The target is the bacterial large ribosomal subunit protein uL23: MKHPTQVIVRPLITEKGTMLRMLHNQYLFEVADDATKIDIKHALKQLYNVDAVKVRTMWVKPKPKRFGMRSQGYTKAWKKAIVTLKPDQTIEDFNL

The starting binder is a nanobody (VHH): QGQLVESGGGLVQPGGSLRLSCADAGDTSGVFYRAWYRQAPGKERELVARIWLNGITEYADFVKGRFTISRDNAKSTLYLQMNSLKPEDTAMYYCARKQYDESASGLKTYWGQGTRVTVSA

Residues are numbered sequentially along each chain, not by an antibody scheme. The site on uL23 combines helical residues, including T5, Q46, L47, Y48 and D93, with a strand carrying V9, R10 and P11. Of the nanobody's three binding loops, CDR1 lies against the helices, CDR2 covers the strand and reaches D93, and CDR3 meets H3 and the stretch from Q46 to Y48.

Every structure and outcome here is computed rather than measured, with each effect judged by comparing predicted interfaces. Each step makes one substitution in the best design so far.

## Step 1: G106S

Binder G106, in CDR3, only grazes target Q46 and L47. With serine there, predicted binding is about the same. The light contacts persist, and binder E102 gains a hydrogen bond to target H3 that brings no evident benefit. Glycine stays.

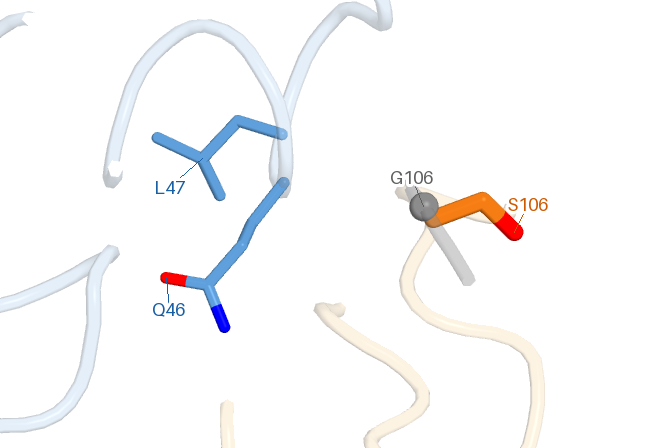
G106S beside target Q46 and L47, with the old residue in gray, the new one in orange and target residues in blue. In every panel, a dashed line is a polar contact in that particular model; a bond that most other predictions lack is treated as absent in the text.

## Step 2: R50K

In CDR2, binder R50 forms a salt bridge with target D93 and a hydrogen bond to its backbone. The lysine variant is expected to be a much weaker binder. It cannot be placed reliably on the target. Lysine keeps the positive charge, so arginine's reach and branched hydrogen-bonding tip probably matter too. R50 is kept.

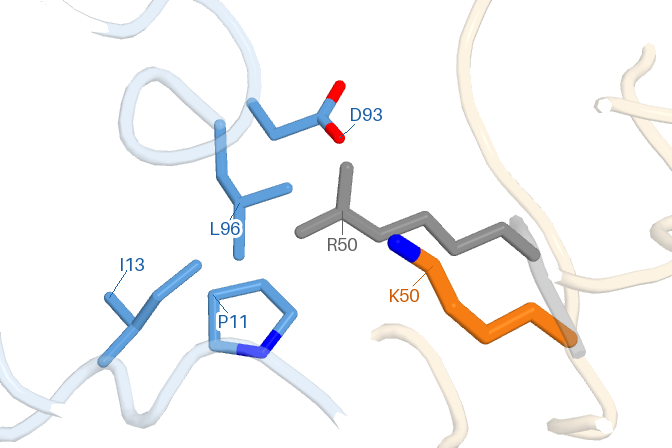
R50K with target P11, I13, D93 and L96.

## Step 3: Y100E

Binder Y100, in CDR3, rests against target H3, P4, Q46 and L47 and hydrogen-bonds to Q46. Glutamate makes the design a far poorer predicted binder. No dependable binding geometry emerges, possibly because a carboxylate is costly to shield from water beside P4 and L47. The substitution is dropped.

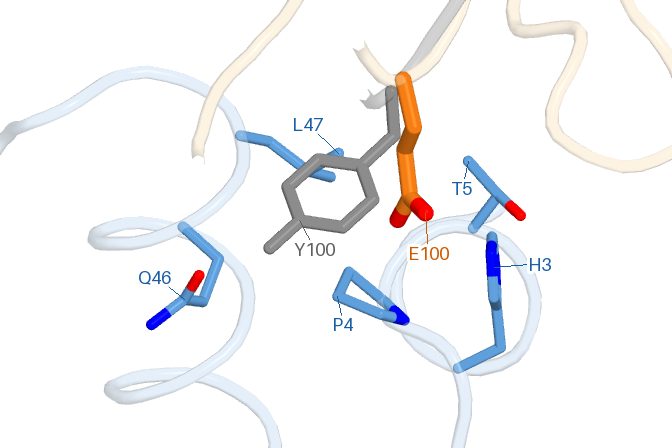
Y100E with target H3, P4, T5, Q46 and L47.

## Step 4: S105G

Binder S105, also in CDR3, makes only glancing contact with target Q46. Changing it to glycine leaves predicted binding essentially unchanged. The contact remains marginal, which suggests that the serine hydroxyl contributes little. The starting design is still the best design so far.

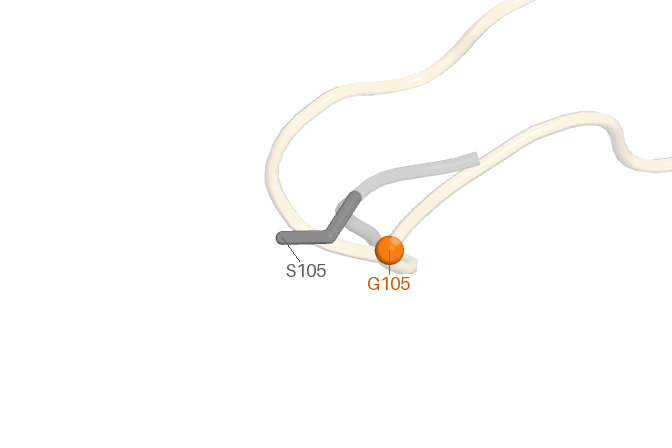
S105G, with no target residue near enough to be drawn.

## Step 5: I56D

Binder I56, in CDR2, lies against target R10. With aspartate in its place, the design is expected to be a stronger binder. D56 keeps the contact and adds a salt bridge to R10, although it sits near the like-charged target E30, and binder Y100 loses its hydrogen bond to target Q46. A small polar residue may suit these charged surroundings better than isoleucine does. I56D is carried forward.

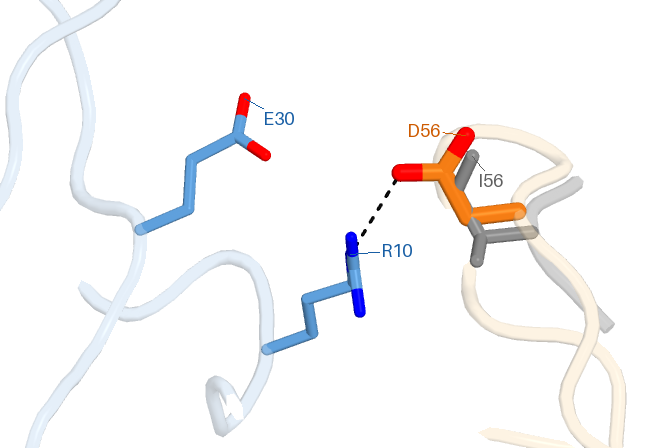
I56D with target R10 and E30.

## Step 6: E58Y

Nearby in CDR2, binder E58 also forms a salt bridge with target R10. Tyrosine here gives a poorer predicted binder. The new side chain leans on target L96, but this nonpolar contact apparently does not repay the lost charge pair. E58 remains.

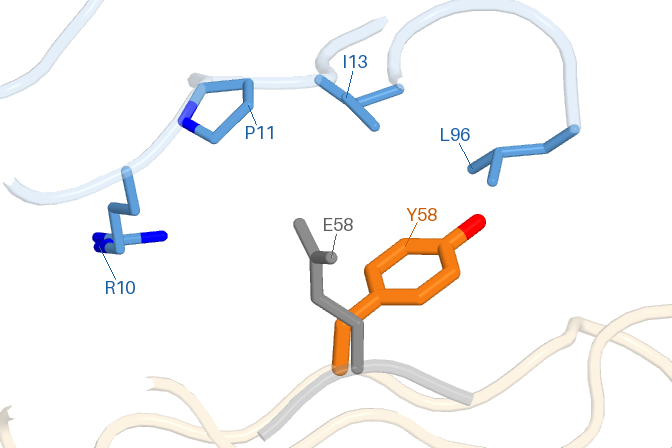
E58Y with target R10, P11, I13 and L96.

## Step 7: F32L

Binder F32, in CDR1, nestles among target T5, I8, L47 and Y48. The leucine variant is expected to be a much weaker binder. L32 merely brushes target T5, I8, Y48 and D93. Although hydrophobic, leucine probably cannot fill this largely nonpolar patch as the broad ring does. F32 is retained.

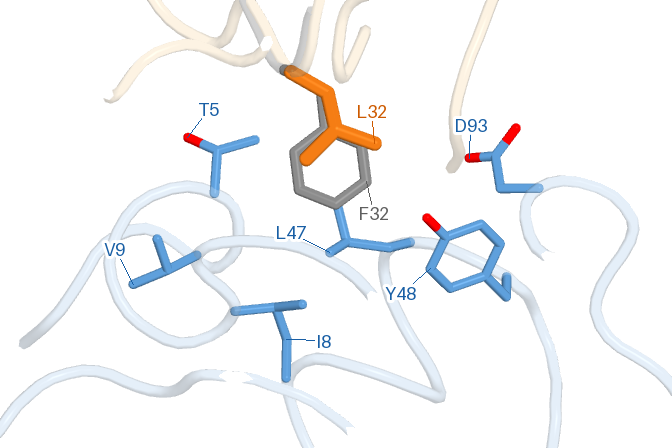
F32L among target T5, I8, L47, Y48 and D93.

## Step 8: S105P

Binder S105, with its faint contact to target Q46, now becomes proline. The result is a better predicted binder. P105 sits against target N49, binder G106 gains a backbone-to-backbone hydrogen bond with target Q46, and binder Y100 recovers its own bond to Q46. Proline restricts the backbone, so it may hold CDR3 in a shape that fits the end of the helix. S105P joins I56D in the best design so far.

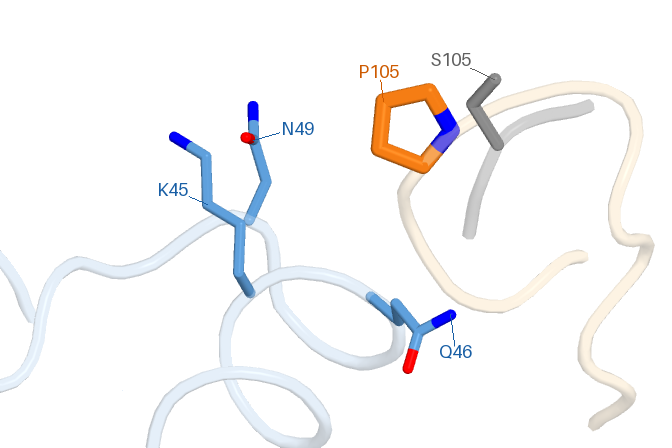
S105P with target K45, Q46 and N49.

## Step 9: W52Q

Binder W52, in CDR2, covers target R10 and P11. Replacing it with glutamine produces a far poorer predicted binder. The variant's position on the target is uncertain. A flexible amide is probably no substitute for a flat ring laid over arginine and proline, and tryptophan stays.

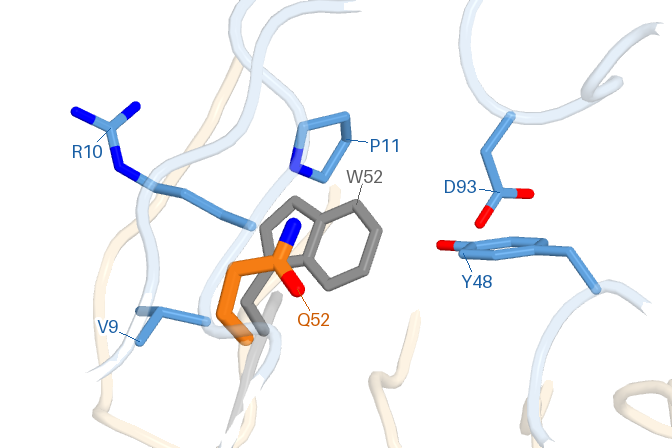
W52Q with target V9, R10, P11, Y48 and D93.

## Step 10: D56S

Binder D56 touches target R10 and pairs with its charge, close to target E30. The serine variant is an equally good predicted binder, or nearly so. S56 hardly reaches R10, binder E58 trades its R10 salt bridge for contact with target L96, and binder W52 gains contact with target D93.

These new contacts and relief from E30 repulsion may offset the lost salt bridges. The gain in step 5 therefore need not come from charge alone. With no improvement, D56 is kept.

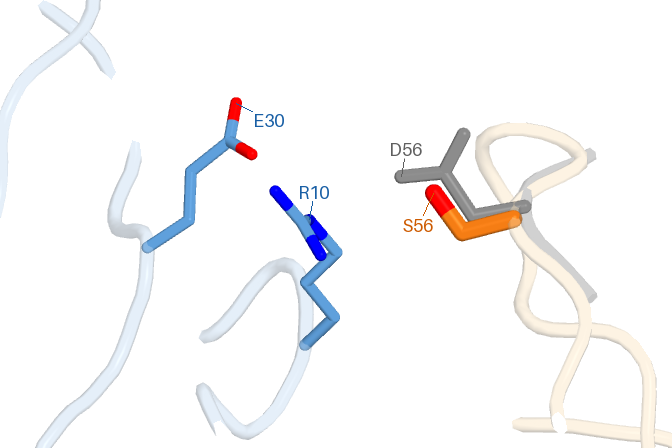
D56S with target R10 and E30.

## Step 11: F32V

Valine replaces binder F32, the ring that contacts target T5, I8, L47 and Y48. This design is expected to be a far weaker binder. It yields no trustworthy arrangement from which to read contacts, but valine is smaller even than leucine and likely leaves the same patch underfilled. Phenylalanine remains.

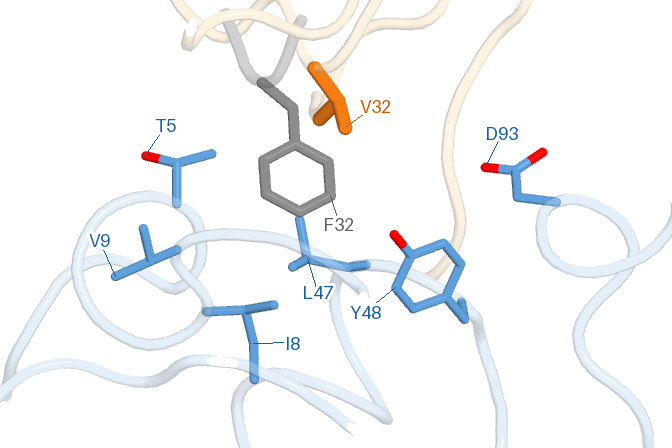
F32V among target T5, I8, L47 and Y48.

## Step 12: R50H

Binder R50, which holds both the side chain and the backbone of target D93, becomes histidine. A much poorer predicted binder results. H50 only skims target D93 and L96, while binder framework residue L47 picks up a contact with L96. Shorter and mostly uncharged, histidine seems unable to reproduce arginine's hold. The substitution is discarded.

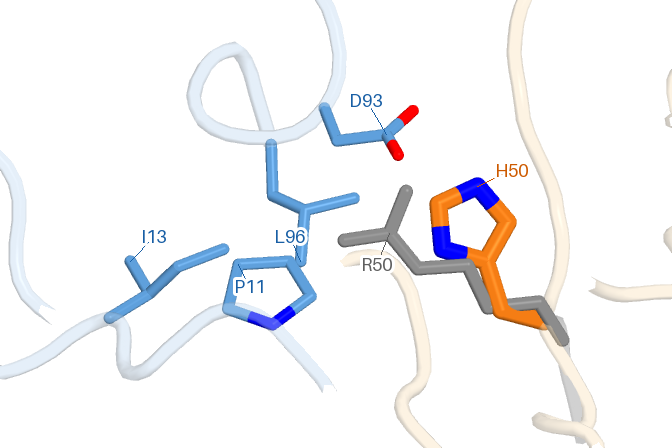
R50H with target P11, I13, D93 and L96.

## Step 13: Y100T

Binder Y100 spans target H3, P4, Q46 and L47, with a hydrogen bond to Q46. With threonine there, the design is expected to be a stronger binder. T100 keeps only the contact with H3, so the contacts do not explain the gain. The ring is evidently dispensable in this design, which suggests that glutamate's difficulty in step 3 lies in its charge. Y100T is carried forward.

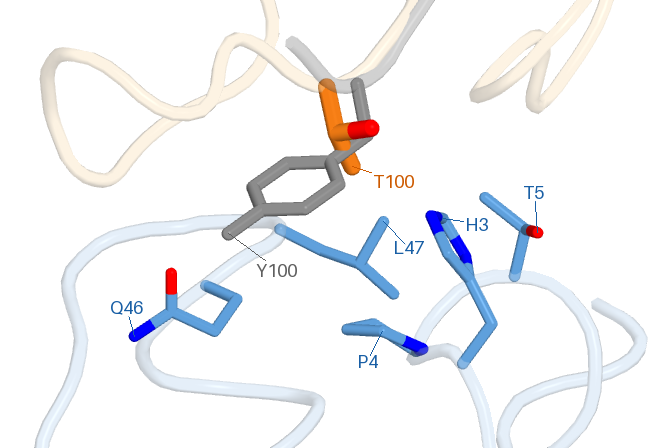
Y100T with target H3, P4, T5, Q46 and L47.

## Step 14: W52Y

Tyrosine takes the place of binder W52 over target R10 and P11. Predicted binding is little changed. Y52 preserves both contacts, although binder L107 loses touch with target Y48. A different aromatic ring appears able to do the same job, but it offers no advantage and W52 stays.

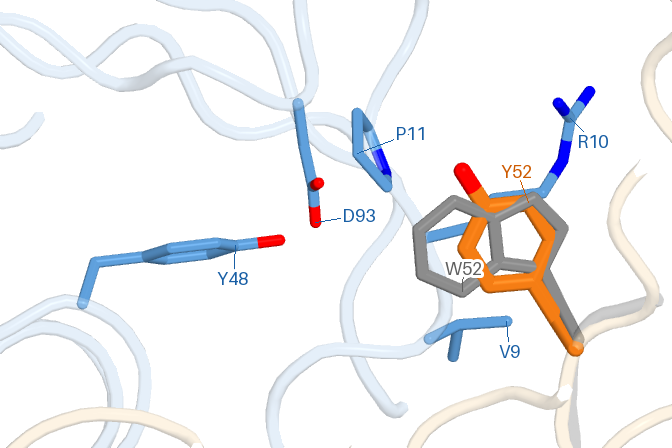
W52Y with target V9, R10, P11, Y48 and D93.

## Step 15: N54W

Binder N54, in CDR2, rests on target V9. The tryptophan variant is a much poorer predicted binder. No reliable complex is obtained, so the cause is uncertain, but the bulky ring may not fit between the loop and the target strand. N54 is retained.

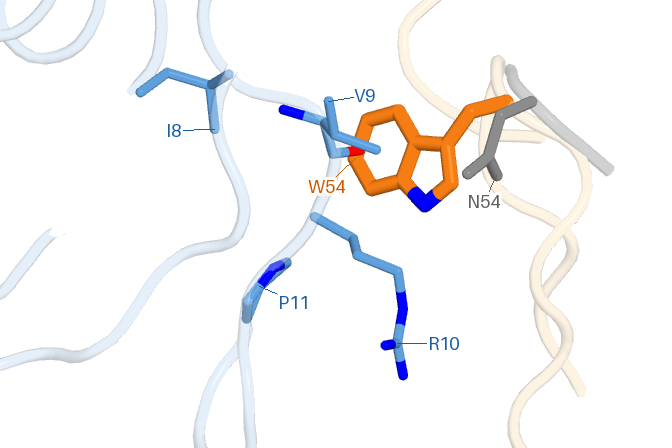
N54W laid onto the earlier design's pose, with target I8, V9, R10 and P11.

## Step 16: W52Q

Glutamine again replaces binder W52 at target R10 and P11, now in a design carrying T100. The variant is expected to be a much weaker binder. Q52 contacts R10 but not P11. Elsewhere, binder N54 leaves target V9, binder E58 loses its salt bridge to R10, and binder L107 parts from target Y48. These scattered losses suggest that an aromatic ring at position 52 helps seat the whole interface. Tryptophan is kept.

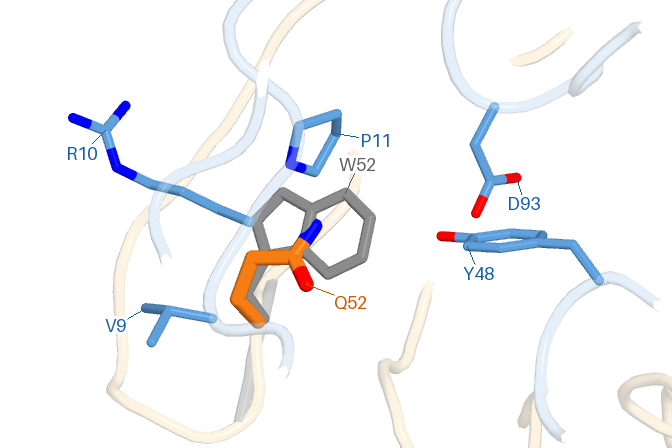
W52Q with target V9, R10, P11, Y48 and D93 around it.

## The resulting design and the target's preferences

The best design overall carries I56D, S105P and Y100T. Its interface is modelled with confidence, and it is a far better predicted binder than the starting nanobody.

Its sequence is: QGQLVESGGGLVQPGGSLRLSCADAGDTSGVFYRAWYRQAPGKERELVARIWLNGDTEYADFVKGRFTISRDNAKSTLYLQMNSLKPEDTAMYYCARKQTDESAPGLKTYWGQGTRVTVSA

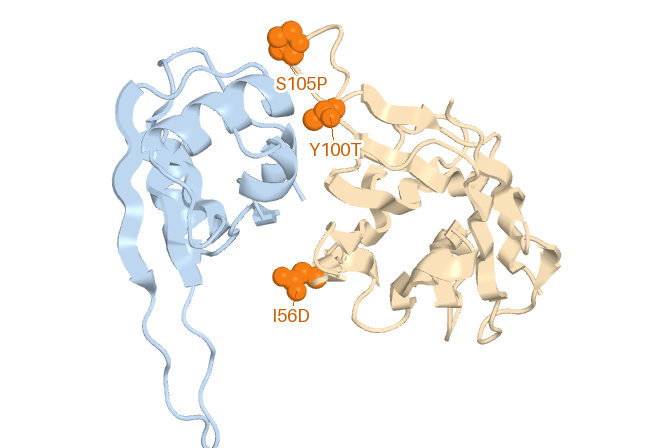
The whole final complex, with the target in pale blue, the binder in pale orange and the side chains that differ from the start as orange spheres.

The predictions favor three anchors on the binder: phenylalanine at 32 against target T5, I8, L47 and Y48, arginine at 50 engaging target D93, and tryptophan or tyrosine at 52 over target R10 and P11. Binder Y33 also hydrogen-bonds to target D93, and binder L107 to the backbone of target L47, though no substitution tests either.

Around these anchors, the predictions favor a small polar residue at binder position 56 and glutamate over tyrosine at 58, both near target R10. In CDR3 they favor threonine at 100, beside target H3, and proline at 105, against target N49.

The choices predicted to weaken binding most are smaller aliphatic residues at binder position 32, lysine or histidine at 50, glutamine at 52, tryptophan at 54 and glutamate at 100. At the anchors, matching charge or hydrophobicity appears insufficient unless the side chain also has a suitable shape.